The target, a bacterial HEPN domain-containing protein: MYLEDLCFDAQQAAEKALKALCIERGIEFPYVHDLARLITLLQDEGQPVPDEVTEAGRLTRYAVFTRYPGLDDPVTEEDHNRAVSIAERVVEWVEDRLDAGGGTPDS

The starting binder, a nanobody (VHH): QVQLVESGGGLVQPRGSLRLSCAASGFTVRLVKMSWYRQAPGKEREMVSTIDRVGGKINYSDSVKGRFTISRDNAKNTVYLHMNSLKPEDTAVYYCNAQLFSGNPWGQGTQVTVSS

Predicted structure:
């Protein structure tokens, strides 16, 4: 199991979370992996987005570039830890937005 | 080094309860779809329950719905299967599975036996 693939899993979790929020809000989005674009769409529709969630834009690279073998830019354990931390923040934030009934998601 | 380790299986009386655990290492259970499967002797492996990464959407097979509960403890990086109202038909080896982009790792399984 390569760290690049685990970072892709983190990117996918964040992407799916942001898209789920867009769907909940009736926001149309293009077929893209660009997480900064999804965040901009949410902001344009009046959803405040915390600074730590805007960091999701840094995950986009894992959907596009790290999947090609032979590159001299290996993903480190620190890169993986950062990607997981960002993705967890995004998922947690989205779950809080979707759960407006007063319950707090367990973390 | 992705690993899944199931535990908590054993011999239990009908209508009894049991909690299975799936401890994960090398990845974060919150960020992936986690599943429980089971395989009874002479039968194919079948899905029991799943818990999704986003929104925590949960699915159960019809045979366990209302009796089993899947849950996730992110702090312990562990997924549980709480089994209630156990029947002899639930006797099987129970397996934990993760849907990672790079593969679908399985645990070694834990035996659940419901005595008649």
């Amino acid at each position: 199991m390569y760290l690049e693939d685990l970072c892709f899993d983190a990117q996918q979790a964040a992407e799916k979370a942001l898209k789920a929020l867009c769907i909940e809000r009736g926001i149309e989005f293009p077929y893209v992996h660009d997480l900064a674009r999804l965040i901009t769409l949410l902001q344009d529709e009046g959803q405040p987005v915390p600074d730590e969630v805007t960091e999701a834009g840094r995950l986009t690279r894992y959907a596009v570039f790290t999947r090609y073998p032979g590159l001299d830019d290996p993903v480190t354990e620190e890169d993986h830890n950062r990607a997981v931390s960002i993705a967890e923040r995004v998922v947690e934030w989205v779950e809080d937005r979707l759960d407006a009934g007063g319950g707090t998601p367990d973390s | 080094q992705v690993q899944l380790v199931e535990s908590g299986g054993g011999l239990v009386q009908p209508r009894g309860s049991l909690r299975l655990s799936c401890a994960a290492s090398g990845f974060t259970v919150r960020l992936v779809k986690m599943s429980w499967y089971r395989q009874a002797p002479g039968k194919e492996r079948e899905m029991v329950s799943t818990i999704d990464r986003v929104g925590g959407k949960i699915n159960y097979s019809d045979s366990v719905k209302g009796r089993f509960t899947i849950s996730r403890d992110n702090a312990k990086n562990t997924v549980y299967l709480h089994m209630n109202s156990l029947k002899p038909e639930d006797t099987a080896v129970y397996y934990c599975n993760a849907q990672l982009f790079s593969g679908n790792p399985w645990g070694q399984g834990t035996q659940v036996t419901v005595s008649s």

The site is a largely helical surface where small hydrophobic residues lie among charged ones. The binder's CDR1 loop rests on target Ala10, Ala13, Val84 and Ala87 and reaches Glu95. CDR2 lies against target Ala13, Lys16 and Ala17, while CDR3 meets the N-terminal stretch around Asp5, Phe8 and Asp9.

Every structure and outcome here is a computational prediction, not a measurement. Residues are numbered sequentially along each chain, without an antibody numbering scheme. Each mutant edits the binder and is compared with the baseline, the best design so far.

## Mutant 1: CDR2 and CDR3

The edits are Lys57Arg, Ile58Thr and Phe101Ser. Binder Lys57 and Ile58 have no lasting target contact, while Phe101 lies against target Phe8 and Arg67 and hydrogen-bonds to Asp9 through its backbone.

Predicted affinity increases, and all three edits enter the baseline. Ser101 gives up target Arg67 but adds hydrogen bonds to Asp9 and the backbone of Asp5. A small hydroxyl plausibly suits this acidic patch, although the other edits may contribute from outside the interface.

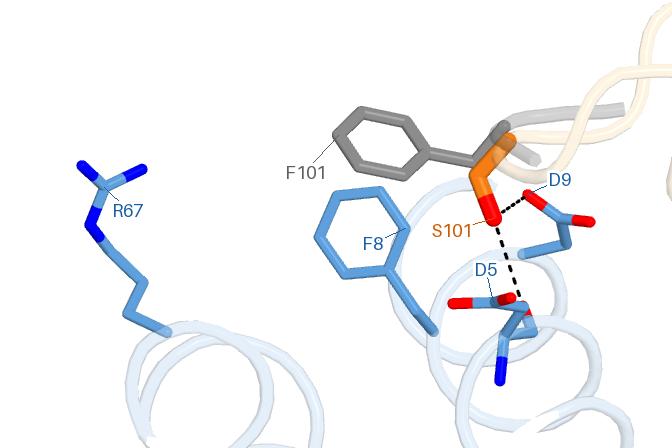
Phe101Ser beside target Asp5, Phe8, Asp9 and Arg67, with the old side chain gray, the new one orange and target residues blue. Throughout, dashed lines are the polar contacts of just the one model drawn; the discussion ignores those that don't recur across predictions.

## Mutant 2: all three loops

Leu31Tyr, Val54Tyr and Ser102Lys come together. Leu31 nestles among target Ala10, Ala13, Val84, Ala87 and Glu88. Val54 touches target Lys16 and Ala17, and Ser102 touches Asp5.

The combination is predicted to be severely damaging, and no reliable complex emerges. Every replacement is larger, so crowding is a possible cause.

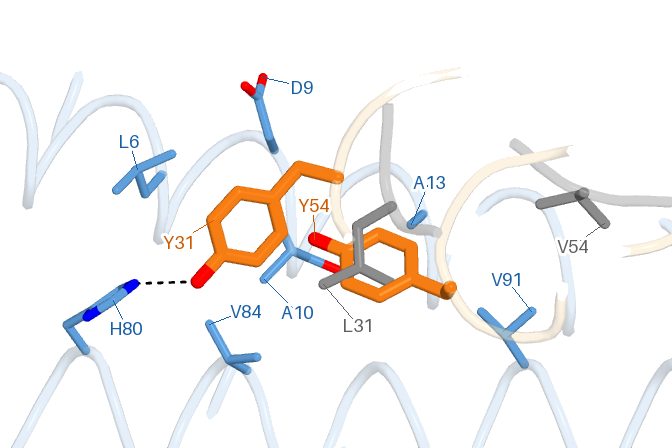
Leu31Tyr and Val54Tyr with target Ala10, Ala13, Val84 and Val91.

## Mutant 3: positions 26, 53 and 100

Here the edits are Gly26Ile, Arg53Glu and Leu100Tyr. Gly26 grazes target Tyr2 and Leu6, and Leu100 contacts Leu6. Arg53 lies along target Gln12, Ala13 and Lys16, close to the lysine's like charge.

Predicted affinity is essentially unchanged, so the baseline stays. Glu53 forms a salt bridge with target Lys16, Ile26 meets Tyr2, and Tyr100 meets Leu6 and Asp9. The charge pairing may only offset the packing lost at position 53.

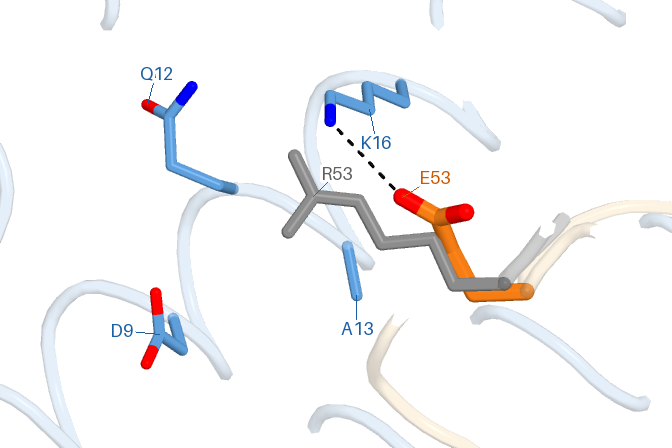
Arg53Glu with target Gln12, Ala13 and Lys16.

## Mutant 4: isoleucines in CDR1

Thr28Ile alters a residue touching target Glu88, and Leu31Ile alters the leucine set among target Ala10, Ala13, Val84, Ala87 and Glu88.

The modelled interaction gets much weaker. Ile28 shifts to target Val84 and Ile31 keeps the leucine's neighbors, so the contacts do not explain the drop. Isoleucine branches nearer the backbone than leucine and may fit less comfortably at 31.

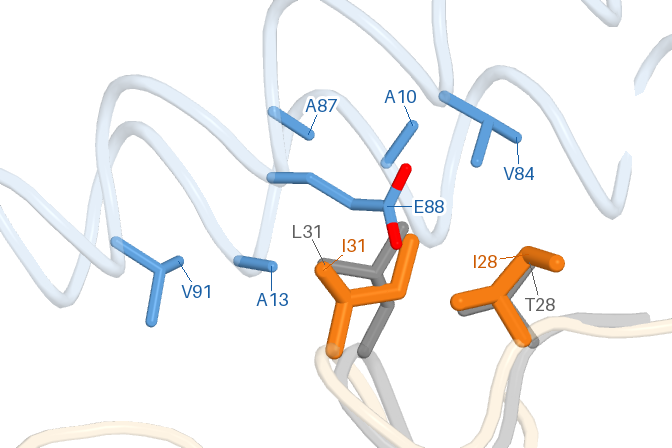
Leu31Ile and Thr28Ile with target Ala13, Val84, Ala87 and Glu88.

## Mutant 5: positions 28 and 100

Thr28Ser and Leu100Ile are conservative edits to residues that touch target Glu88 and Leu6, respectively.

The pair is predicted to be tolerated, without displacing the baseline. Ser28 hydrogen-bonds to target Glu88, and Ile100 contacts Met1 as well as Leu6. These positions appear to allow some variation.

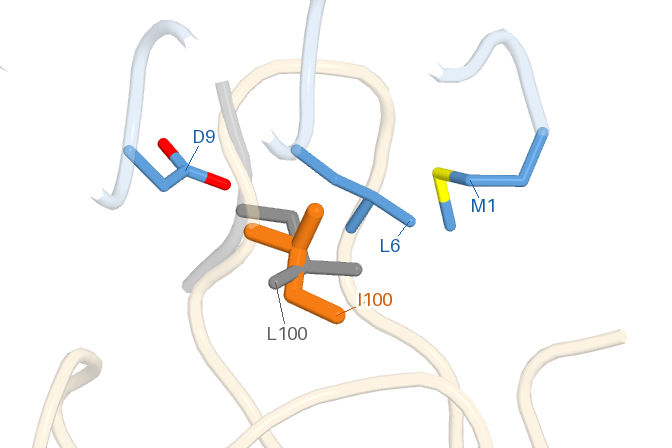
Leu100Ile with target Met1, Leu6 and Asp9.

## Mutant 6: basic residues and a proline

This mutant combines Arg53Lys, Gly55Arg and Ser102Pro. Arg53 contacts target Gln12, Ala13 and Lys16, the Gly55 backbone hydrogen-bonds to Glu95, and Ser102 rests on Asp5.

Predicted affinity falls sharply, with no dependable placement of the binder. Lys53 would retain the like charge near target Lys16, and proline could distort CDR3, but the effects cannot be separated.

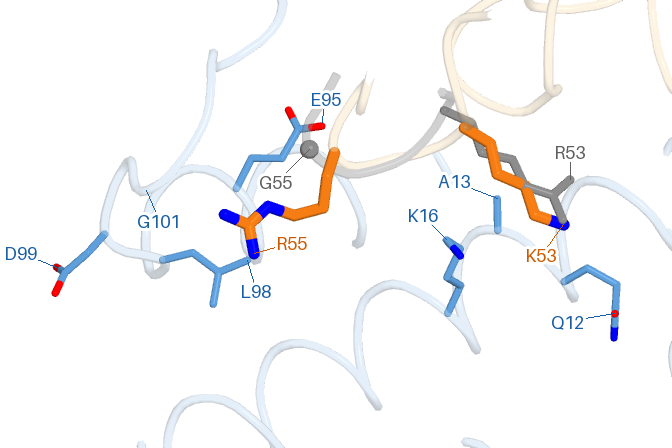
Arg53Lys and Gly55Arg with target Ala13, Lys16, Glu95, Leu98 and Asp99.

## Mutant 7: position 53 alone

Arg53Phe replaces the positive side chain lying against target Gln12, Ala13 and Lys16.

The edit is predicted to be advantageous and joins the baseline. Phe53 keeps target Ala13 and Lys16 as neighbors and reaches Val91. The ring probably helps by covering nonpolar surface while removing repulsion from the lysine.

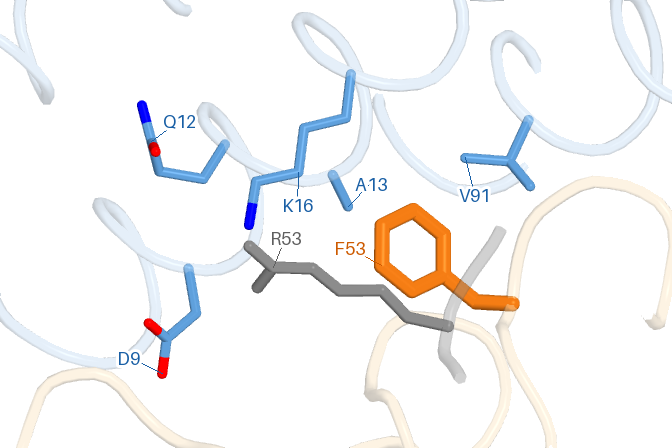
Arg53Phe with target Gln12, Ala13, Lys16 and Val91.

## Mutant 8: neighbors in CDR2

Val54Ile enlarges a residue touching target Ala17. Gly55Arg adds a side chain where only the backbone engages target Glu95.

The modelled interaction gets stronger, and both edits are carried forward. Ile54 stays on target Ala17. Arg55 keeps the backbone hydrogen bond, lies along target Glu95 and Leu98, and forms a salt bridge with Asp99. Its reach and charge likely account for the gain, though neither edit is tested alone. Mutant 6 shows that this arginine does not help in every combination.

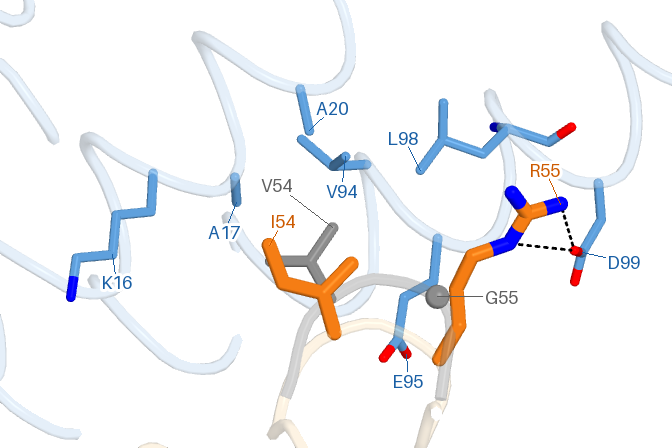
Val54Ile and Gly55Arg with target Ala17, Glu95, Leu98 and Asp99.

## Mutant 9: arginine at 53

Phe53Arg puts the starting residue in place of the ring that contacts target Ala13, Lys16 and Val91.

Predicted affinity decreases steeply. Arg53 misses target Val91 and again brings positive charge near Lys16, while binder Arg55 loses its salt bridge to target Asp99. This isolated reversal supports phenylalanine and suggests that it also helps position the rest of CDR2.

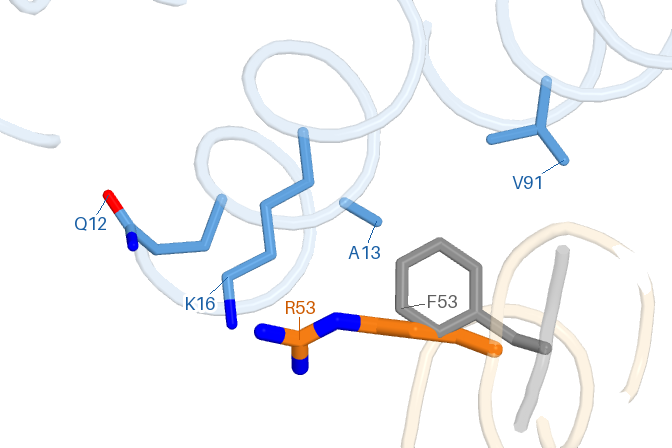
Phe53Arg with target Ala13, Lys16 and Val91.

## Mutant 10: positions 27, 53 and 55

The edits are Phe27Val, Phe53Trp and Arg55Glu. Phe27 only brushes target Leu6, Phe53 covers Ala13, Lys16 and Val91, and Arg55 engages Glu95, Leu98 and Asp99.

Together they are predicted to be highly damaging, leaving no credible bound arrangement. Glu55 would face the negative charges of target Glu95 and Asp99, a likely penalty, though the other edits may add to it.

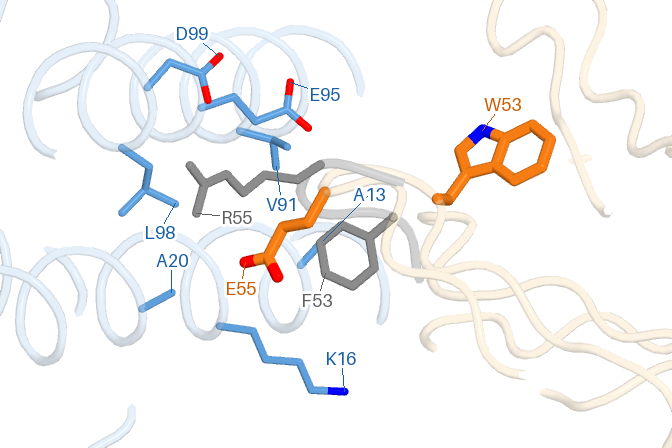
Phe53Trp and Arg55Glu overlaid on the baseline pose, with target Lys16, Val91, Glu95 and Asp99.

## Mutant 11: two valines

Leu31Val shortens the side chain touching target Ala13, Val84, Ala87 and Glu88. Phe53Val shortens the one touching Ala13, Lys16 and Val91.

The modelled interaction becomes far weaker, and the binder's position is uncertain. Valine is hydrophobic too, but may be too short to fill these spaces.

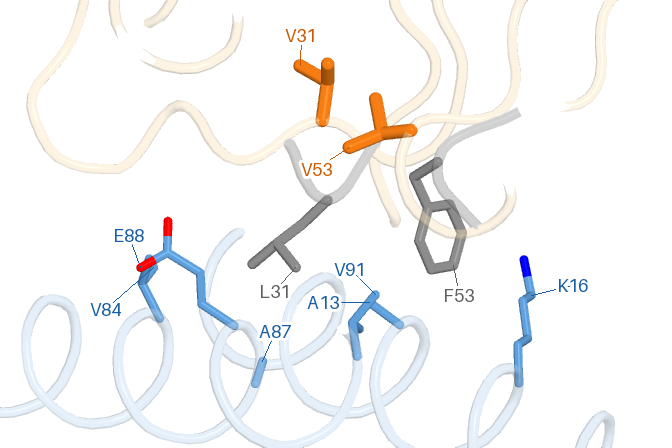
Leu31Val and Phe53Val overlaid on the baseline pose, with target Ala13, Val84, Ala87 and Val91.

## Mutant 12: positions 33, 54 and 104

Lys33Asn, Ile54Leu and Asn104Ser are made together. Of the old residues, only Ile54 consistently touches the target, at Ala17.

Predicted affinity increases, making this the baseline. Leu54 spans target Ala17 and Glu95, while Asn33 and Ser104 stay off the interface. Leucine's shape may bridge the gap better, but indirect effects of the other edits remain possible.

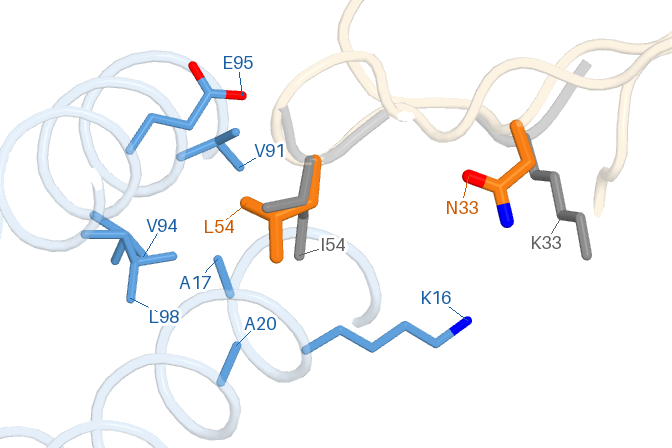
Ile54Leu and Lys33Asn with target Lys16, Ala17 and Glu95.

## Mutant 13: positions 26, 53 and 100 again

This mutant carries Gly26Asp, Phe53Trp and Leu100Thr. Gly26 and Leu100 skim target Leu6 and Asp9, respectively, and Phe53 sits on Ala13, Lys16 and Val91.

Predicted affinity decreases. Asp26 hydrogen-bonds to target Tyr2, Thr100 remains marginal, and Trp53 extends to Ala17. However, binder Leu54 loses target Ala17, Leu31 loses Val84, and Ser101 loses its side-chain hydrogen bond to Asp9. The larger ring may be nudging the binder out of place.

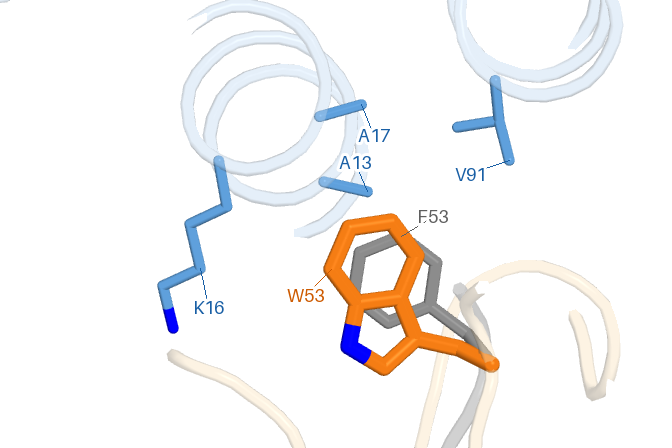
Phe53Trp with target Ala13, Lys16, Ala17 and Val91.

## Mutant 14: a hydroxyl at 53

Phe53Tyr adds a hydroxyl to the ring lying on target Ala13, Lys16 and Val91.

The edit is predicted to be tolerated, and the baseline keeps phenylalanine. Tyr53 still contacts target Ala13 and Val91, and trades the Lys16 contact for a hydrogen bond to the Ala13 backbone. The shared six-membered ring seems to be what matters.

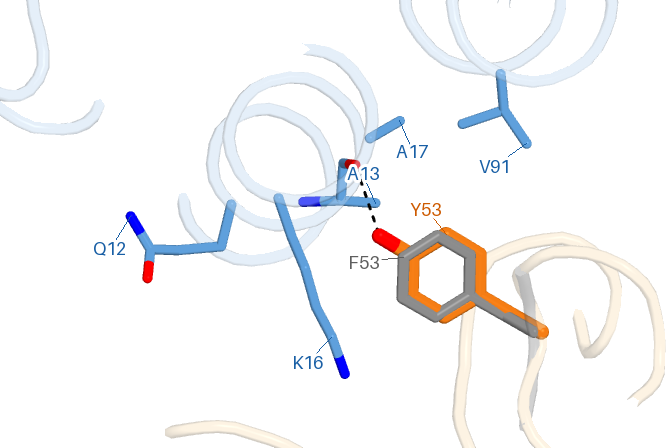
Phe53Tyr with target Ala13, Lys16 and Val91.

## Mutant 15: CDR1 and CDR3

The edits are Arg30Leu, Leu31Tyr and Ser101Glu. Arg30 forms a salt bridge with target Glu95, and Leu31 fills the patch around Ala13, Val84, Ala87 and Val91. Ser101 touches target Phe8 and hydrogen-bonds to Asp9.

The modelled interaction weakens drastically, and no trustworthy complex results. Losing the salt bridge, crowding position 31 and placing an acid beside target Asp9 could each contribute.

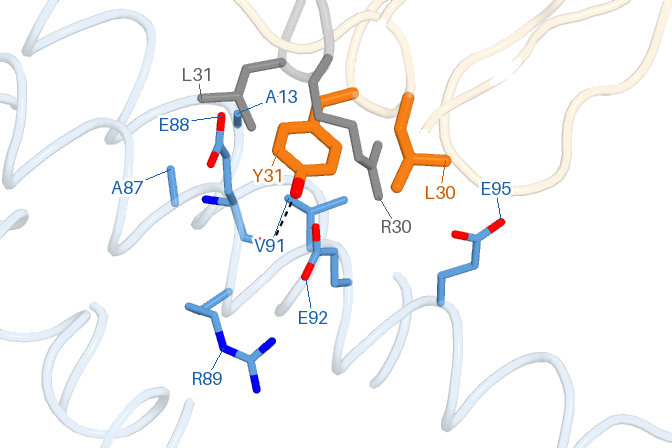
Leu31Tyr and Arg30Leu with target Ala13, Ala87, Val91 and Glu95.

## Mutant 16: polar side chains

Gly26Arg, Phe53Gln and Leu54Glu come together. Gly26 hardly reaches target Leu6, Phe53 contacts Ala13, Lys16 and Val91, and Leu54 contacts Ala17 and Glu95.

Predicted affinity drops greatly. Arg26 remains peripheral, Gln53 retains only target Ala13, and Glu54 merely grazes Lys16 and Glu95. Binder Arg55 also loses its backbone hydrogen bond to target Glu95. Polar side chains appear to cover this nonpolar patch poorly.

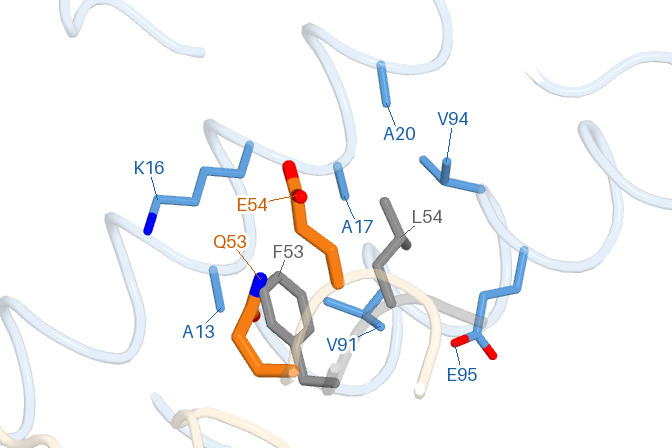
Phe53Gln and Leu54Glu with target Ala13, Lys16, Ala17, Val91 and Glu95.

## Mutant 17: positions 27, 53 and 102

This mutant has Phe27Tyr, Phe53Ile and Ser102Asp. Phe27 lightly touches target Leu6, Phe53 rests on Ala13, Lys16 and Val91, and Ser102 meets Asp5.

The set is predicted to be very damaging, with the binding geometry unresolved. Isoleucine may not reproduce the ring's fit, and Asp102 could repel target Asp5.

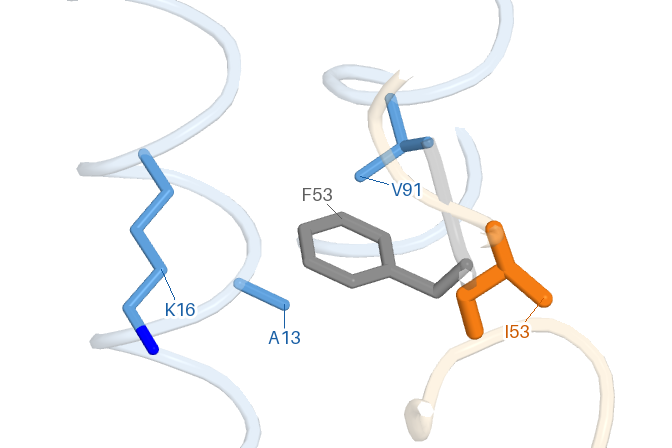
Phe53Ile overlaid on the baseline pose, with target Ala13, Lys16 and Val91.

## What the target favors

The best design is mutant 12, with a confidently modelled interface and far higher predicted affinity than the start. It carries Lys33Asn, Arg53Phe, Val54Leu, Gly55Arg, Lys57Arg, Ile58Thr, Phe101Ser and Asn104Ser.

Its sequence: QVQLVESGGGLVQPRGSLRLSCAASGFTVRLVNMSWYRQAPGKEREMVSTIDFLRGRTNYSDSVKGRFTISRDNAKNTVYLHMNSLKPEDTAVYYCNAQLSSGSPWGQGTQVTVSS

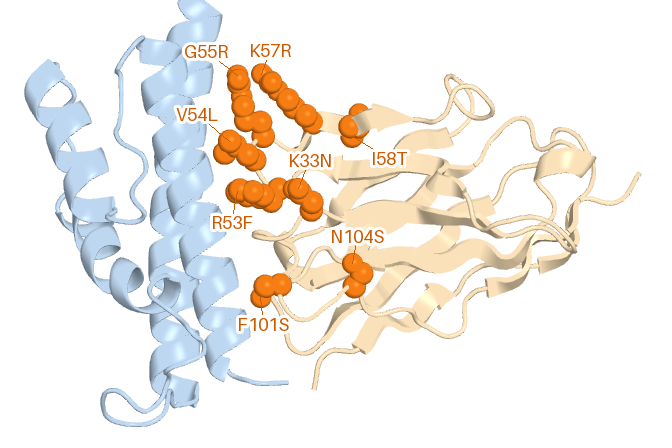
The whole final complex, with the target pale blue, the binder pale orange and side chains that differ from the start as orange spheres.

The predictions favor a closely fitted hydrophobic center. Binder position 53, the only one tested alone, takes phenylalanine or tyrosine against target Ala13 and Val91. Leucine suits position 31, over target Ala10, Ala13, Val84 and Ala87, and position 54, against Ala17. Every mutant that replaces Leu31 fares much worse, though each carries other edits.

Around this center, the predictions favor partners for the target's acids: binder Arg30 for Glu95, Arg55 for Asp99, and small serines at 101 and 102 beside Asp9 and Asp5. Binder positions 26, 28 and 100 appear more permissive.

The clearest thing to avoid is arginine at binder position 53, beside target Lys16. With less certainty, the predictions also argue against tryptophan, glutamine or branched aliphatic residues at 53, a different size or branching at 31, and acidic side chains at 54, 55, 101 or 102.